# Nanobody replacements against a Leptospira Lcl C-terminal domain

The target is an Lcl C-terminal domain-containing protein from Leptospira: MDLLDGTVRDQNTGLLWSQCSEGQAGGCIGASLDLDWSAALNACNVLNLAGRTNWRLPNANELLSIVDFNNNNPAINVAFFPNTPNSNYWTSTTYENNIAFAVAISSTTGSLVTGLNDKLQGLKVRCVTTF

The starting nanobody, numbered sequentially along its chain: QVQLQESGGGLVQPGGSLRLSCAASGSIFSTLYFGWYRQDPGKGRELVALIFIDGVAYYAGSVKGRFTISRDNAKNTVYLEMSSLKPEDTAVYYCNARRHGYYGPEEQFWGQGTQVTVSS

Co-folded model of the target and the binder:
């Protein structure tokens, strides 16, 4: 449910999502930022949106929960998440086989991306909290 | 409303240094995120550095170790210290600010840009 305040409520999961990728303006206009993993964690932790300050980077399971496998390019409902770039999005989940890496989700396909995303690379960021 | 005014650009030789300043007007400086972006002729704007509201900085890989962003809340000013400059750093540099907790048409503010040219 689009709350028209820059957030999207998922009543099935109890999660509240930032509507835009980090770096986009209101209405998700403009280019999104590519942030390394530690900056992605910080960006969500300091976010003040819709009167909330408890935002965080989603774990892999949480980010997968907004994937829409009926779509591709991107695999997300763009009516709720407009202007979502086709790119990899960070999760807070460290890759278990090499701690220098974290798990990402491809917004293009909705697939988990493991073993490819060194924490020093720049990827896209979407923040989450609970309602 | 926030107005941003950049200064400190100019012509410099490779290996040189410059300091860019971004003076922000308005009473909400301490609640803003700030960034420096740059734009090459014929290309889109690229992020150079961010400083978050908590003072943590992020740098694009191409400038990490050479550039430093900082903020002075007492002077309502953001700085970009640039060292070991390369011809590839030639661009117009723009200051950007983003409001916290606001979602609407006045969410972001941009300065006018200041030219940095790195040439022999």
């Amino acid at each position: 449910m689009d709350l028209l305040d820059g957030t999207v409520r998922d009543q099935n999961t109890g999660l509240l999502w930032s509507q835009c990728s980090e770096g986009q303006a209101g209405g998700c206009i403009g280019a999104s930022l590519d942030l390394d993993w530690s900056a992605a964690l910080n960006a969500c932790n300091v976010l003040n949106l819709a009167g909330r300050t408890n935002w965080r980077l989603p774990n892999a399971n949480e980010l997968l929960s907004i994937v829409d496998f009926n779509n591709n390019n991107p695999a997300i409902n763009v009516a709720f998440f407009p202007n979502t770039p086709n790119s990899n999005y960070w999760t807070s989940t460290t890759y278990e086989n090499n701690i220098a890496f974290a798990v990402a989700i491809s917004s293009t396909t909705g697939s988990l991306v493991t073993g490819l995303n060194d924490k020093l690379q720049g990827l896209k960021v979407r923040c989450v909290t609970t309602f | 409303q926030v107005q941003l005014q950049e200064s400190g650009g100019g012509l410099v030789q490779p290996g040189g240094s410059l300091r860019l300043s971004c003076a922000a007007s308005g009473s909400i400086f301490s609640t803003l995120y700030f960034g420096w972006y740059r734009q090459d002729p014929g290309k889109g704007r690229e992020l150079v550095a961010l400083i978050f509201i908590d003072g943590v900085a992020y740098y694009a890989g191409s400038v990490k170790g050479r550039f430093t962003i900082s903020r002075d809340n007492a002077k309502n000013t953001v700085y970009l210290e640039m060292s070991s400059l390369k011809p590839e750093d030639t661009a117009v540099y723009y200051c950007n600010a983003r409001r916290h907790g606001y979602y609407g048409p006045e969410e972001q503010f941009w300065g006018q840009g200041t030219q940095v040219t790195v040439s022999s």

All structures and changes in binding described here are computed predictions, not measurements.

## CDR3 and the binder's tyrosines

The first mutant carries E106D in CDR3, and it comes out ahead of the starting design in the prediction. Neither glutamate nor aspartate holds a steady contact with the target here. The replacement keeps the negative charge and shortens the side chain by a methylene, but the contacts do not explain the gain. D106 joins the baseline, the best design so far, on which each new mutant is built.

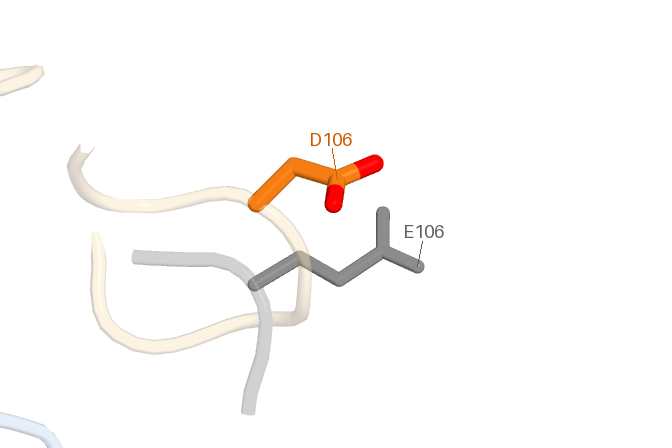
E106D, with the old side chain in gray and the new in orange; target residues, blue in these close-ups, are too distant to appear here. Each close-up shows one of several predicted models, with close polar atoms joined by dashes; the text goes by what most predictions agree on, which may be fewer bonds.

Y33F in CDR1, combined with Y58R in CDR2, gives a far poorer predicted binder. The mutant has no reliable docked position. In the baseline, binder Y33 only grazes target L33, whereas binder Y58 hydrogen-bonds to the backbone of target D34 and lies against L35, D36 and A39. Losing that well-seated ring seems the likelier cause, although the paired replacements cannot be separated. Both tyrosines stay.

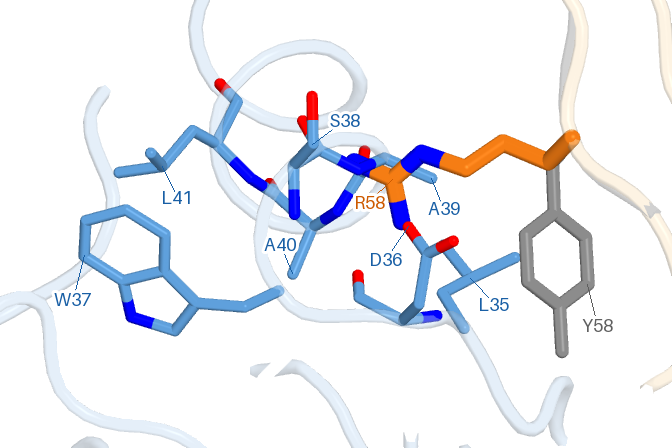
Y58R, laid onto the baseline pose, beside target residues L35 through L41.

With Y103R in CDR3, the mutant falls far behind in the prediction. The tyrosine rests against target G6, G26 and L49. Arginine instead lies along target D5 and hydrogen-bonds to the backbone of L4. Glycines leave the backbone exposed for a flat ring to cover, and the new polar contact apparently does not make up for leaving that surface. Y103 is retained.

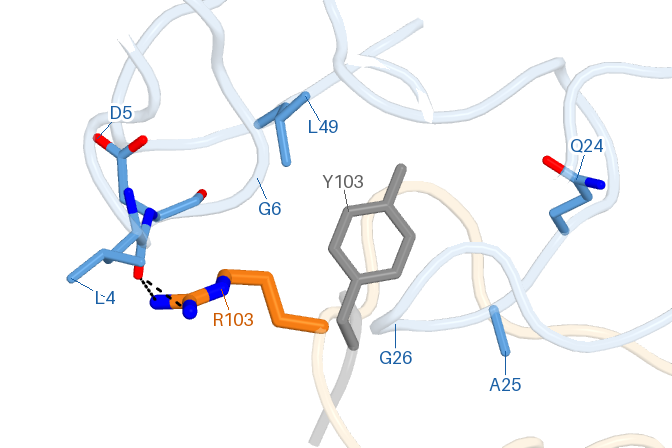
Y103R among target L4, D5, G6, Q24, A25, G26 and L49.

## CDR2 at the target helix

D54N makes a better predicted binder. Aspartate and asparagine both hydrogen-bond to target N42 and pack against V46, so the contacts do not distinguish them. One plausible reading is that a neutral amide costs less than a carboxylate to shield from water beside a valine. N54 is carried forward.

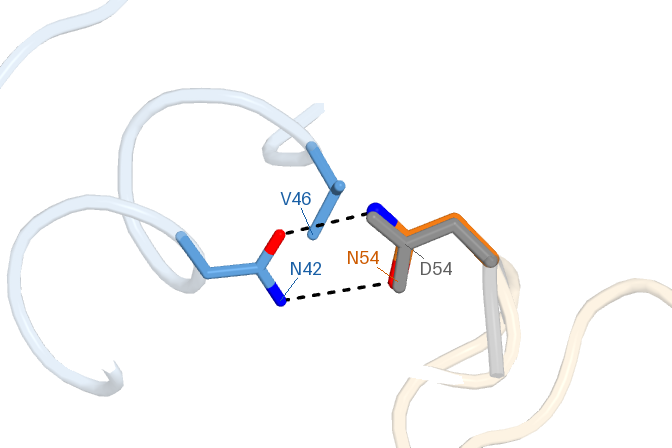
D54N next to target N42 and V46.

## The middle of CDR3

Y103R, now on the baseline containing N54, again comes out far behind in the prediction. The tyrosine covers target G6, C20, G26 and L49, while the arginine finds no lasting partner. The losses spread along the loop: binder H100 leaves target V46, and binder E107 loses both its packing against target A25 and its hydrogen bond to the G26 backbone. This suggests that the ring helps hold CDR3 in place, and it stays.

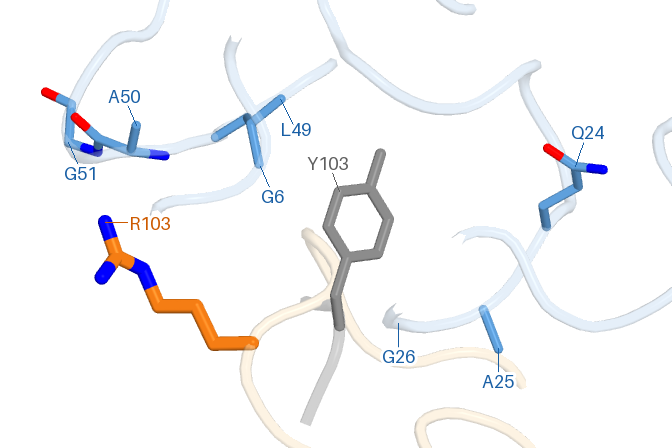
Y103R with target G6, Q24, A25, G26, L49, A50 and G51.

The G101A mutant is a much poorer predicted binder. Binder G101 lightly touches target L47, N48 and L49, and with alanine the model finds no convincing complex. In this version of the loop, a methyl group may crowd the target or disfavor a backbone shape open to glycine. The baseline keeps G101.

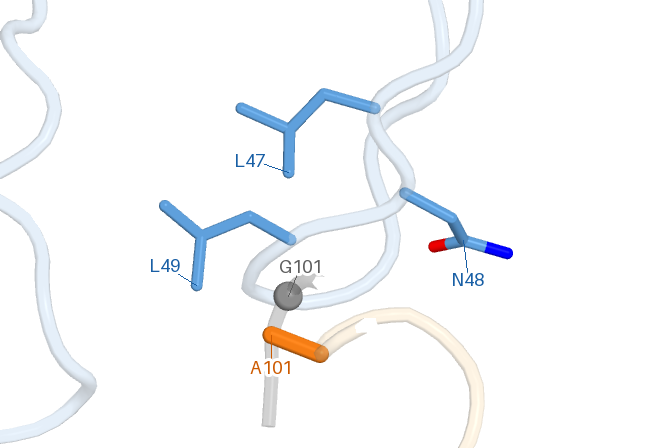
G101A, overlaid on the baseline pose, near target L47, N48 and L49.

Together, Y102I and P105G put the mutant ahead in the prediction. Neither original residue has a steady target contact. Now I102 brushes target D5, L49 and A50, and G105 brushes C20, Q24, A25 and G26.

Other contacts shift too. Binder D106 gains a backbone-to-backbone hydrogen bond with target Q24, and binder F52 reaches target A39. Binder R98 trades packing against target G23 for packing against L33, while binder H100 loses its hydrogen bond to target E22 and its contact with V46. Exchanging rigid proline for flexible glycine may let the loop settle differently, but neither replacement can be credited alone. Both enter the baseline.

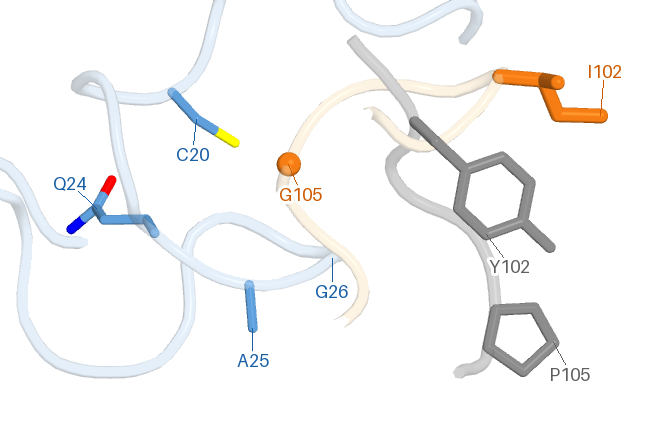
P105G from the Y102I and P105G mutant, with the old binder laid onto the new pose, beside target C20, Q24, A25 and G26.

I102L leaves predicted binding about level with the baseline. Leucine keeps a faint contact with target D5 but not with L49 or A50, and binder F52 slips off target A39. Those contacts appear to matter little, and the position accepts either branching pattern. I102 remains.

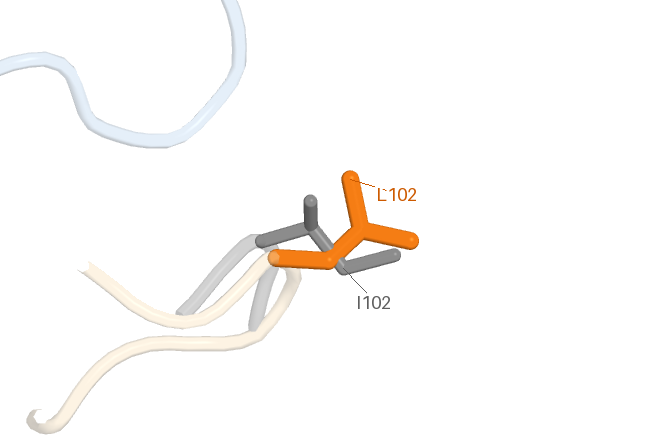
I102L, with no target residue near enough to be drawn.

## The helix face and the neighboring loops

The prediction places F52L, in CDR2, far behind the baseline. Binder F52 spans A39, N42 and A43 on the target helix, and the leucine mutant lacks a dependable binding pose. Leucine is hydrophobic too, but probably cannot cover these mostly small side chains as a broad ring does. F52 is kept.

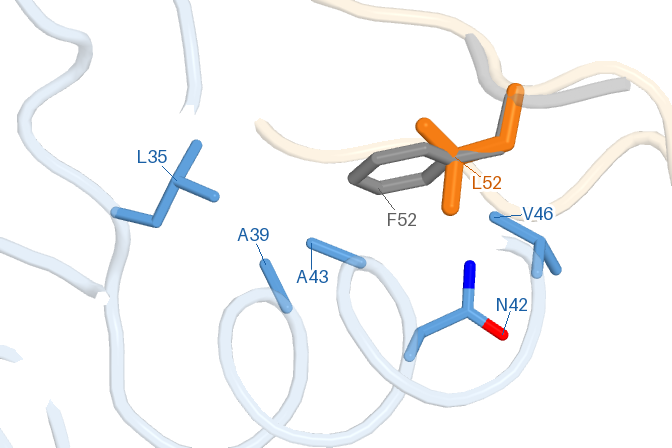
F52L, superimposed on the baseline pose, facing target L35, A39, N42, A43 and V46.

R98M in CDR3 also yields a far poorer predicted binder. The arginine hydrogen-bonds to the backbone of target G23 and packs against L33, and without it the docking becomes uncertain. Methionine offers a long nonpolar chain but no side-chain hydrogen-bond donor, so the guanidinium group is probably what is missed. R98 stays.

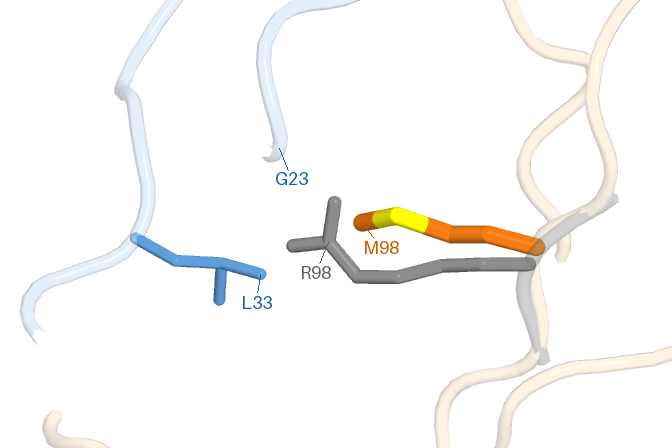
R98M, placed on the baseline pose, near target G23 and L33.

Pairing F52L with R98G leaves the mutant far behind in the prediction, again with no trustworthy pose. The ring over target A39, N42 and A43 is gone, as is the side chain bridging G23 and L33. Since F52L alone already causes a large predicted loss, this mutant says little about glycine at position 98. Neither replacement is adopted.

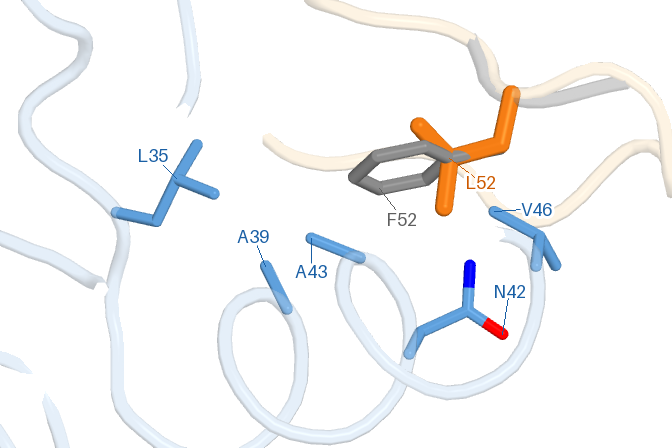
F52L from the double mutant, laid onto the baseline pose, with target L35, A39, N42, A43 and V46.

G101R comes out roughly even in the prediction. Glycine only skims target L49 in this baseline, whereas arginine packs against target G26, and binder I102 gains a backbone-to-backbone hydrogen bond with target A50. The added contacts bring no clear benefit, so G101 remains.

Tolerance of arginine shows that the earlier alanine result is no general ban on side chains here. The intervening Y102I and P105G replacements may have changed what the loop accepts, although alanine is untested on this background.

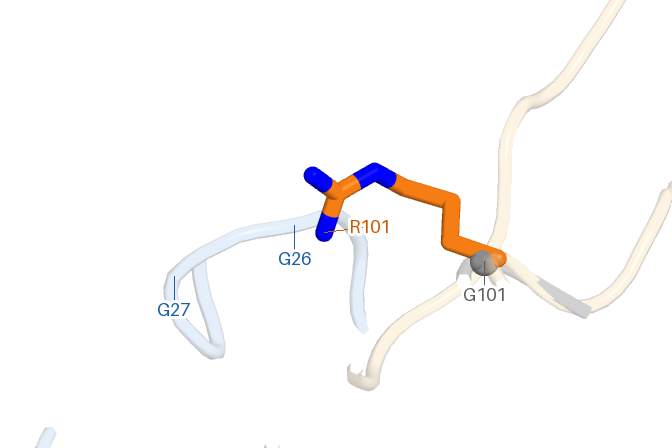
G101R beside target G26 and G27.

With F52M, the nanobody is a much poorer predicted binder. No credible complex forms once the ring over target A39, N42 and A43 is removed. Flexible methionine fares like branched leucine, which supports a need for a broad, flat surface beyond hydrophobicity alone. The baseline is unchanged.

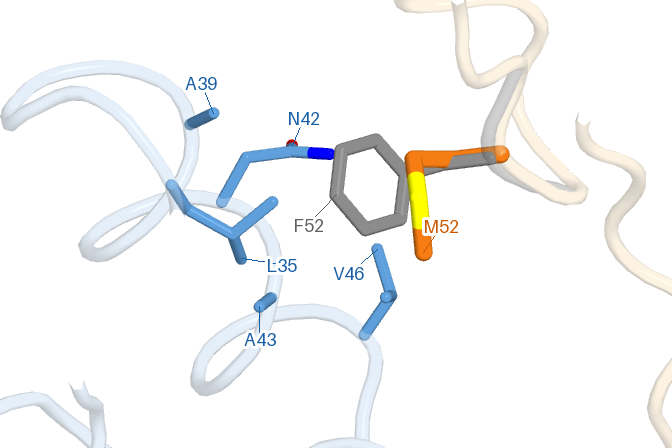
F52M, overlaid on the baseline pose, facing target L35, A39, N42, A43 and V46.

The mutant combining I53E in CDR2 with R98M lands far behind in the prediction. Binder I53 packs against target V46, which glutamate scarcely reaches. M98 keeps neither the hydrogen bond to target G23 nor the contact with L33. Binder Q108 picks up a hydrogen bond to the G23 backbone, evidently without compensating. A charge beside valine may be unfavorable, but R98M alone could account for the result. I53 and R98 both stay.

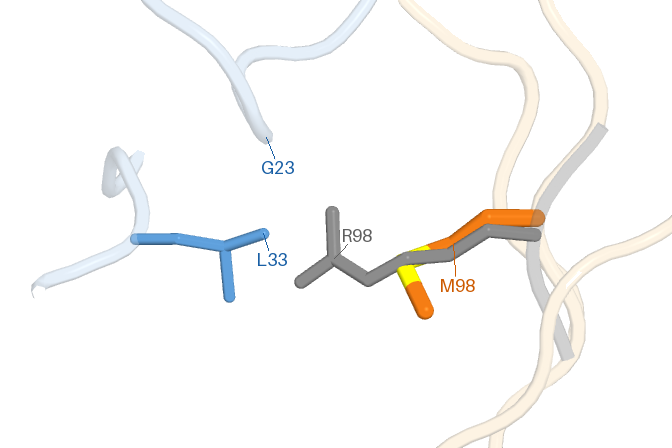
R98M from the I53E and R98M mutant, near target G23 and L33.

## CDR1 beside target L33

Y33W makes no appreciable difference in the prediction. The tyrosine's slight touch on target L33 disappears, and tryptophan has no steady contact of its own. Meanwhile, binder L50 packs against target L33, and binder H100 hydrogen-bonds to the backbone of target N48. This tolerance fits, without proving, the idea that Y58R drove the loss in the earlier pair. Y33 is retained.

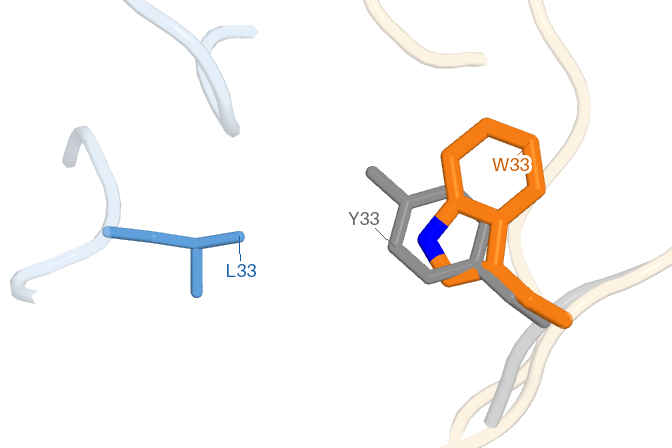
Y33W near target L33.

## The assembled interface

The best design carries D54N, Y102I, P105G and E106D. It is a far better predicted binder than the starting nanobody, and its interface is modelled with confidence.

Its sequence is: QVQLQESGGGLVQPGGSLRLSCAASGSIFSTLYFGWYRQDPGKGRELVALIFINGVAYYAGSVKGRFTISRDNAKNTVYLEMSSLKPEDTAVYYCNARRHGIYGGDEQFWGQGTQVTVSS

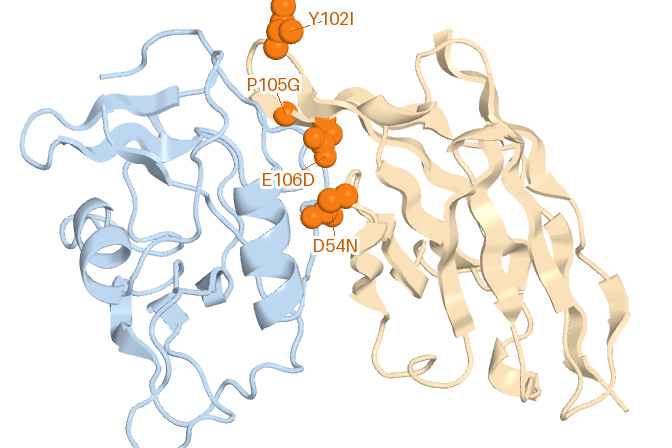
The final complex, with the target in pale blue, the binder in pale orange and side chains that differ from the start as orange spheres.

On the target helix, the predictions favor an aromatic ring at binder position 52, covering A39, N42 and A43. Around it, binder I53 and V56 pack against target V46 and N42 respectively, and a neutral amide at 54 is preferred to aspartate for hydrogen bonding to N42. Binder Y58 extends this patch to the target's D34 backbone, L35 and D36, though its role is not tested in isolation.

Against the target loops, the predictions favor arginine at binder position 98, reaching the G23 backbone and L33, while binder H100 rests on target L47. Tyrosine is preferred to arginine at 103 on both earlier backgrounds, although in the final model it packs only against target D5. Isoleucine at 102 with glycine at 105 is favored as a pair, as is aspartate at 106, which ends up against target G23 and bonded through its backbone to Q24.

The replacements predicted to cost the most on their own are leucine or methionine at 52, methionine at 98, arginine at 103 and, in the earlier loop, alanine at 101. Tryptophan at 33, arginine at 101 and leucine at 102 are tolerated in the final design, but their altered contacts bring no clear predicted gain.